# Editing a helical minibinder against ribosomal protein bS6

The binder covers the face of a β-sheet and a neighbouring loop on small ribosomal subunit protein bS6 from Katanobacteria. This surface mixes nonpolar and aromatic side chains with lysines and arginines.

Target sequence: MCYNHSDMTKQYELLVIGDQEVEESQFIDDVSAVLLDHAAEINKKSVWGLRTLAYPIKKKNQGRYILFEFESKSPKQIEEIVKGLRIIEAILRFSVVSVKSK

Starting binder, 76 residues: PSVEEQEDRLEDRMERVSKDPEDQRLAMAAMALLGSPEAAKKSEAFRRRFLAIADRASPELGALMREFLALIMANQ

Predicted structure:
Amino acid sequence: MCYNHSDMTKQYELLVIGDQEVEESQFIDDVSAVLLDHAAEINKKSVWGLRTLAYPIKKKNQGRYILFEFESKSPKQIEEIVKGLRIIEAILRFSVVSVKSK
Amino acid sequence: PSVEEQEDRLEDRMERVSKDPEDQRLAMAAMALLGSPEAAKKSEAFRRRFLAIADRASPELGALMREFLALIMANQ
């Protein structure tokens, strides 16, 4: 029986808040590297800009908001991506979600 | 505990309280809202939008969201 078992490509969004003191392109590169190391395909990077936070995160009053849209063939790779992102100290906060299908 | 410590604890709990995909999308919406101009001003529009997200969340996440909002709004 040939596989219907191969992972199917799914769409995800990663919203990440970066420390203002880390250079924007370096921060984007660091986050991108984690995604790529786990075989994600990055479709779009949207820089929302430096934003004033409603409350301090790690004593920072501003954060660099970036939205990554990416694809992954494996939900287990999402777990590895999350672990990798937690290591990046420049990330104040992040969230990864699957995109709803229509 | 300080307000900042309470905010940090609530944030951690909000991120970890639910593995439900809809709750995770609502938590991301809340995170995005917290960086909006309305949130920076702690305006009524911000409060209303944040509560609307909390109302859609599961009971556990919604309760944490309301507690977090109350803490943020009181810290003015």
């Amino acid at each position: 029986m040939c596989y219907n078992h191969s992972d199917m490509t799914k769409q995800y969004e990663l919203l990440v808040i970066g420390d203002q003191e880390v250079e924007e392109s370096q921060f984007i590169d660091d986050v991108s590297a984690v995604l790529l190391d786990h075989a994600a395909e990055i479709n779009k990077k949207s820089v929302w800009g430096l934003r004033t936070l409603a409350y301090p995160i790690k004593k920072k009053n501003q954060g660099r908001y970036i939205l990554f849209e990416f694809e992954s063939k494996s939900p287990k790779q999402i777990e590895e991506i999350v672990k990798g992102l937690r290591i990046i100290e420049a990330i104040l906060r992040f969230s990864v979600v699957s995109v709803k299908s229509k | 505990p300080s307000v900042e410590e309470q905010e940090d604890r609530l944030e951690d709990r909000m991120e970890r309280v639910s593995k439900d995909p809809e709750d995770q999308r609502l938590a991301m919406a809340a995170m995005a809202l917290l960086g909006s101009p309305e949130a920076a001003k702690k305006s009524e529009a911000f409060r209303r939008r944040f509560l609307a997200i909390a109302d859609r969340a599961s009971p556990e996440l919604g309760a944490l969201m309301r507690e977090f909002l109350a803490l943020i709004m009181a810290n003015q």

All structures and outcomes here are computed rather than measured. Each round edits the parent sequence, the best design so far, and only a predicted improvement replaces it. Target residues are labelled as such; all others belong to the binder.

## Helices 1 and 2 against the sheet and loop

Round 1 compares R25E and A32L with the parent sequence: predicted binding favors the parent by a wide margin. In helix 2, R25 lies against target V97 and K100 and hydrogen-bonds to the backbone of target S98, while A32 touches target W48. The variant cannot be placed reliably on the target. Charge reversal or crowding beside the tryptophan could be responsible.

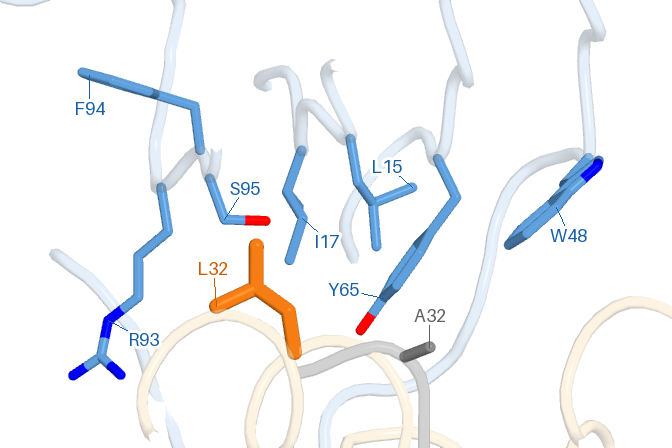
A32L near target L15, I17, W48 and Y65, with the old side chain gray, the new one orange and target residues blue. These views use one predicted model apiece and draw its polar contacts as dashes; the description keeps to bonds found in a majority of the models.

Round 2 enters E7Y and E11W in helix 1, and predicted binding improves. Y7 rests on target Y55, as E7 did. W11 stays against target R93 but gives up the glutamate's salt bridge to it, along with the hydrogen bond and packing to target Y55. Aromatic rings suit both tyrosine and arginine neighbours, which may outweigh those losses. E4 also gains a hydrogen bond to the backbone of target K58. Both edits are carried forward.

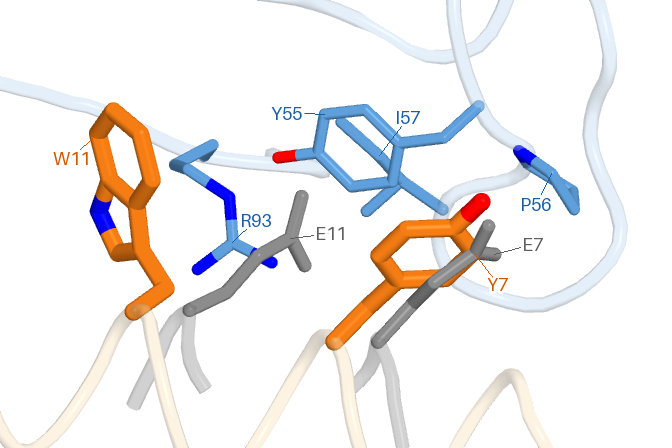
E7Y and E11W with target Y55, P56, I57 and R93.

Introduced in round 3, E4R and M31W are a large setback for predicted binding. E4 in helix 1 hydrogen-bonds to the backbone of target K58 and K59, and M31 in helix 2 nestles among target L15, I17, R93 and F94. The edited complex is too uncertain to interpret. Arginine may be repelled by the lysines, and rigid tryptophan may fit less well than flexible methionine.

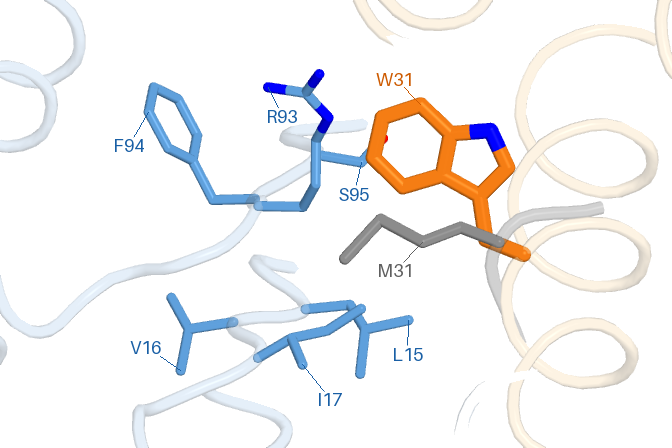
M31W among target L15, V16, I17, R93, F94 and S95.

Round 4 sets L34F and A39S against the parent sequence, and the prediction is a tie. At the end of helix 2, F34 preserves the backbone hydrogen bond to target A54 and the contact with target Y55. Both F34 and S39, in helix 3, now press against target A54, while E4 loses its bond to target K58. The extra packing brings no net gain, and neither edit is kept.

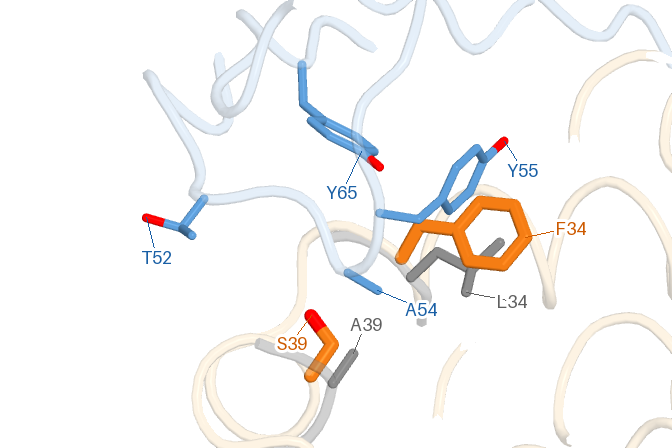
L34F and A39S near target T52, A54, Y55 and Y65.

## The rim of the interface

With E15W and S36N in round 5, predicted binding deteriorates. E15 in helix 1 only grazes target F94, and tryptophan merely brushes target R86, S95 and V96. The loop residue at 36 loses a faint contact with target T52. E4 also lets go of target K58, and R25 of target V97. The large ring apparently finds no pocket to fill.

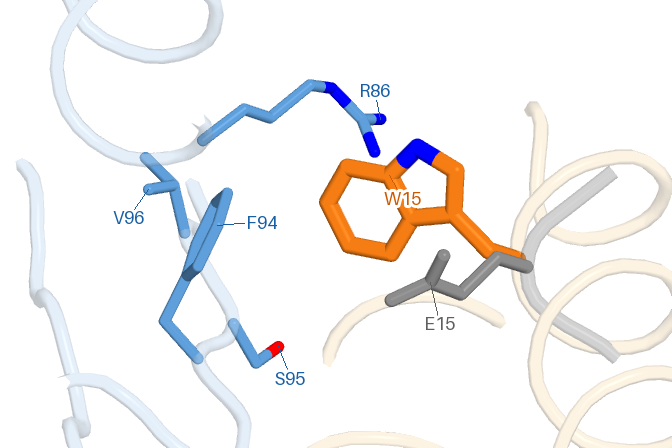
E15W beside target R86, F94, S95 and V96.

In round 6, E4Q and E15Y are a setback for modelled binding. Q4 hydrogen-bonds to the backbone of target P56 instead of target K58 and K59, and Y15 forms a hydrogen bond to target R86. Removing two negative charges near basic target residues may cost more than these bonds return.

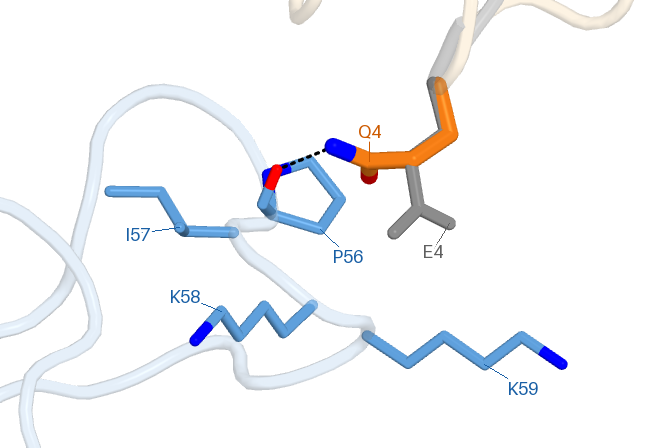
E4Q near target P56, I57, K58 and K59.

Round 7 tries S43D and A63E, and predicted binding persists unchanged. Neither position, in a loop and in helix 5 respectively, holds a lasting target contact before or after, although L34 gains packing on target A54. The new charges are probably too distant to matter, and the parent sequence stays.

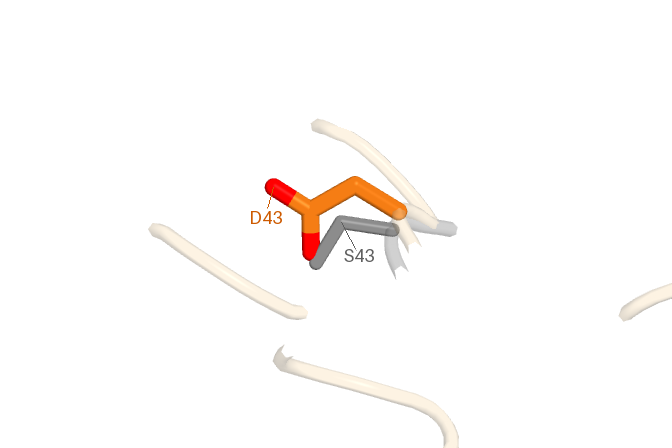
S43D, with no target residue close enough to be drawn.

The edits of round 8, E15A and F68L, are neutral for predicted binding. Alanine gives up the marginal contact with target F94, and L68 in helix 5 only just reaches target Y55, which the phenylalanine ring lay against. Neither original side chain appears essential, but the edits are not adopted.

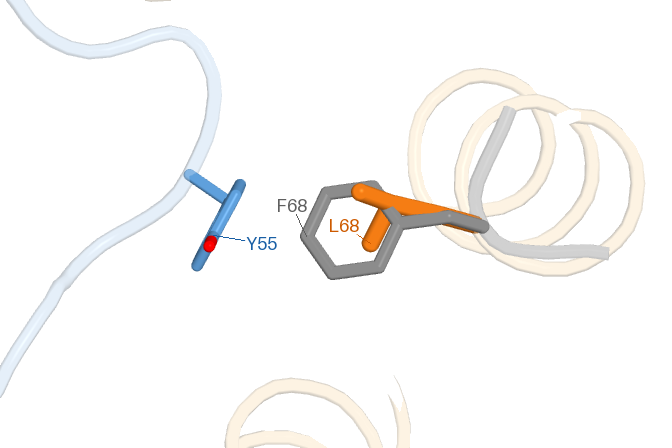
F68L beside target Y55.

## Helices 2 and 3 and their neighbours

Round 9 compares A27F and A39G with the parent sequence, and the predicted advantage goes to the variant. In helix 2, F27 lightly touches target S95 where alanine had no steady contact. G39 skims target A54, as A39 did. Elsewhere, F46 and I72 settle onto target A54, while E4 loses its bond to target K58 and R25 its contact with target V97. The edited residues' own contacts explain little, so a small shift in helix packing may be the cause. Both edits join the parent sequence.

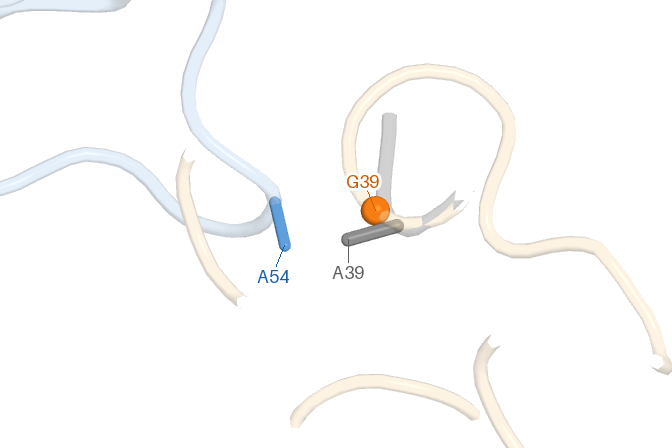
A39G beside target A54.

After F27K and A40Q in round 10, predicted binding weakens. K27 no longer reaches target S95, while Q40 in helix 3 lies on target T52 just as alanine did. L34 gains target A54, but F46 leaves it, M31 leaves target V16, and the salt bridge from E4 to target K59 breaks. These scattered changes suggest that the binder sits differently.

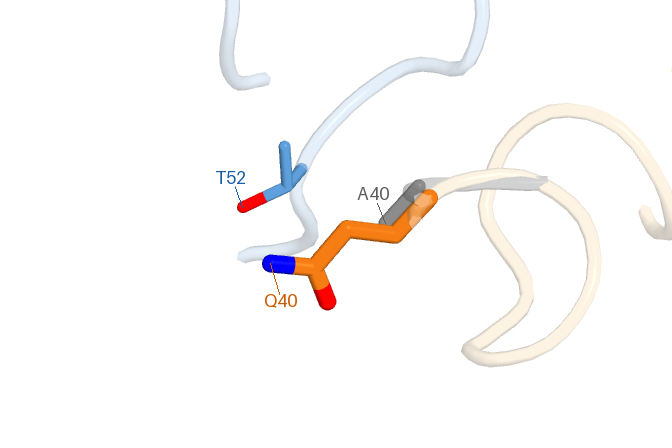
A40Q beside target T52.

Round 11 introduces Y7E and Q24N, a setback for computed binding. The restored glutamate still touches target Y55, but without a ring. In helix 2, Q24 rests on target V97, whereas the shorter asparagine only brushes it and target S95. M31 trades target V16 for S95, I72 leaves target A54, and E4 loses its salt bridge. The result fits a preference for tyrosine at 7, though shortening residue 24 could also explain it.

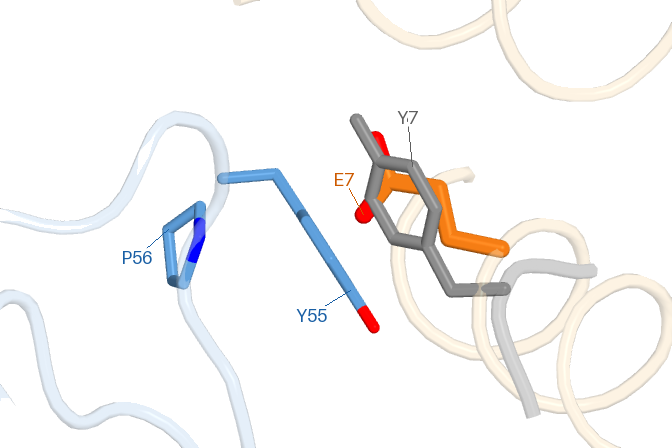
Y7E near target Y55 and P56.

Round 12 weighs E22A and G39A against the parent sequence, with a predicted tie. A22 in helix 2 forfeits the salt bridge to target K100, and residue 39 still skims target A54. R25 regains target V97 as F46 leaves target A54. Neither the bridge nor the glycine seems indispensable, although opposing effects could cancel. The parent sequence is retained.

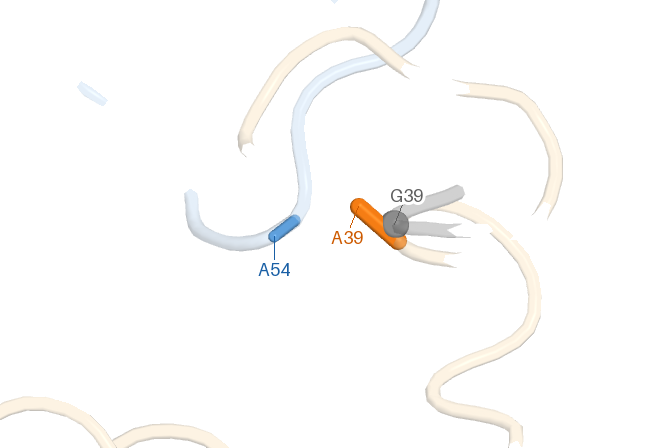
G39A beside target A54.

## Around the target's loop

With E15D and F46I in round 13, predicted binding deteriorates sharply. The shorter aspartate loses a light contact with target R86. In helix 4, isoleucine hardly reaches target A54, which F46 covered. I72 also leaves that alanine and E4 loses its salt bridge, despite new packing by W11 and R25. Weaker support for the loop is plausible, but aspartate is also a poor helix former.

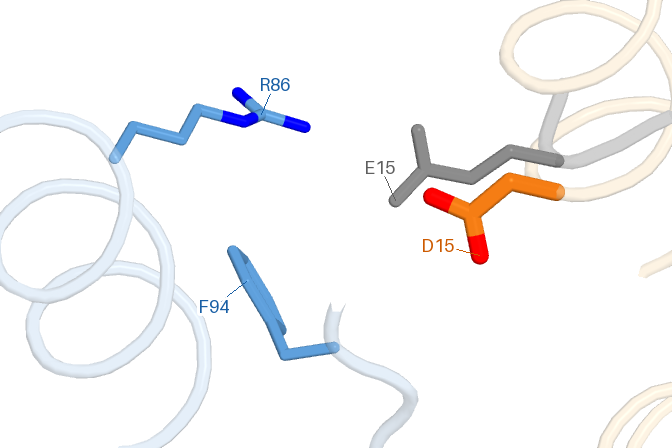
E15D near target R86 and F94.

In round 14, E22D and A40S make a neutral change for predicted binding. D22 maintains the salt bridge to target K100, S40 stays against target T52, and R25 regains target V97. These conservative edits seem to do the same jobs as the originals and are not carried forward.

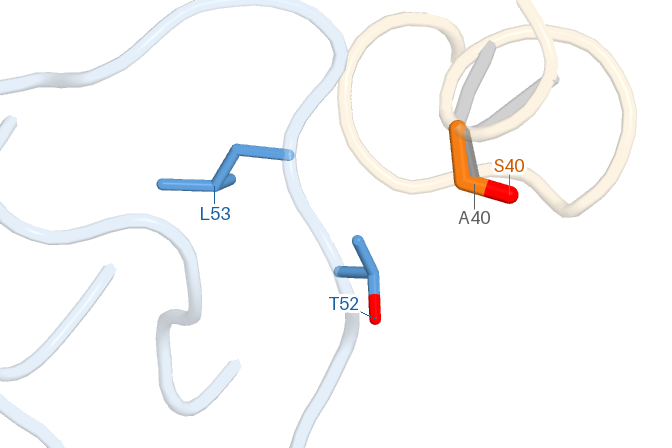
A40S near target T52 and L53.

## The centre of the sheet

Round 15 tests E15I and M31W, and the prediction strongly favors the parent sequence. I15 loses the faint contact with target R86. W31 keeps target I17 and R93 and the backbone hydrogen bond to target Y65, but exchanges target L15, V16 and F94 for Y55 and I57. The ring apparently shifts toward the loop, away from the sheet. Both variants carrying M31W fare much worse, which casts suspicion on it, though it never appears alone.

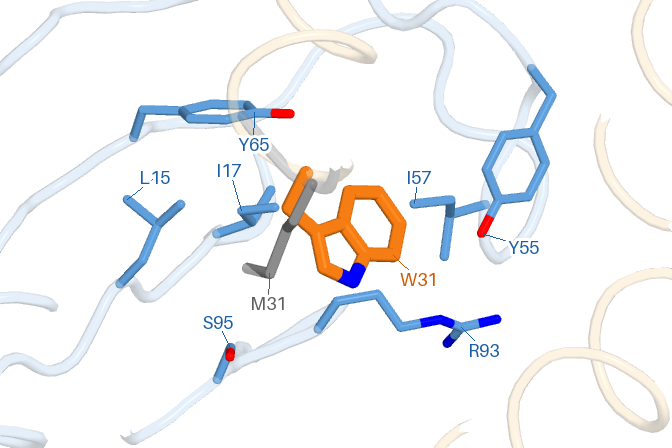
M31W among target L15, I17, Y55, I57, Y65, R93 and S95.

With W11Y and M28D in round 16, predicted binding falls steeply. Y11 lies on target R93 as the tryptophan did. M28 in helix 2 spans target E13, L14, L15, S95, V96 and V97, whereas aspartate reaches only target S95, with a hydrogen bond, and V97. M31 also loses target L15, V16 and I17, while L34 gains target A54. A short, charged side chain on this largely nonpolar patch is the likelier culprit, though the edits are not separated.

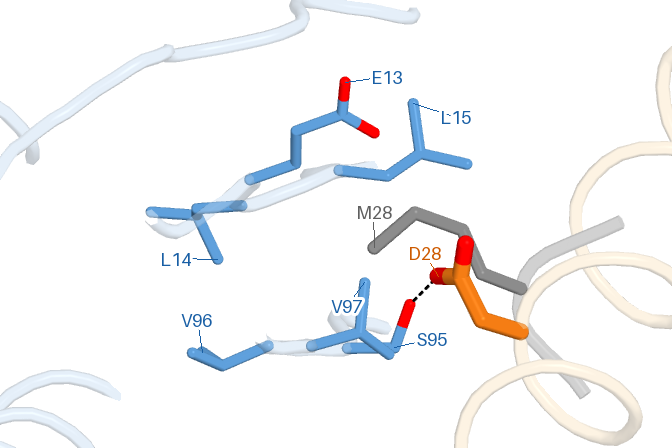
M28D against target E13, L14, L15, S95, V96 and V97.

## What this target wants

The best design comes from round 9 and carries E7Y, E11W, A27F and A39G. Its modelled interface is confident, and its predicted binding is far better than that of the start.

Final binder: PSVEEQYDRLWDRMERVSKDPEDQRLFMAAMALLGSPEGAKKSEAFRRRFLAIADRASPELGALMREFLALIMANQ

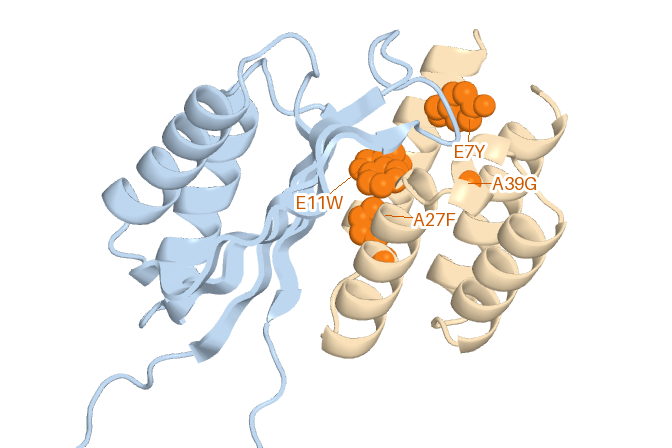
The whole final complex, with the target pale blue, the binder pale orange and side chains that differ from the start as orange spheres.

The predictions favor flexible, nonpolar methionines at 28 and 31 on the target's sheet, with a small A32 against target W48. The backbones of M31 and G35 hydrogen-bond to target Y65, and that of L34 to target A54. Aromatics at 7 and 11 are favored as a pair against target Y55 and R93, while F46 and I72 cover target A54. At the edges, the favored design has an acidic E4 near target K59, Q24 on target V97, and F27 together with G39. Positions 22, 43, 63 and 68 appear more forgiving.

Since every edit comes with a partner, the cautions are inferences. The predictions argue against charge at 28, extra bulk at 31 or 32, charge reversal at 4 or 25, and trimming the ring at 46. At 15, only the variant with alanine matches its glutamate-bearing parent.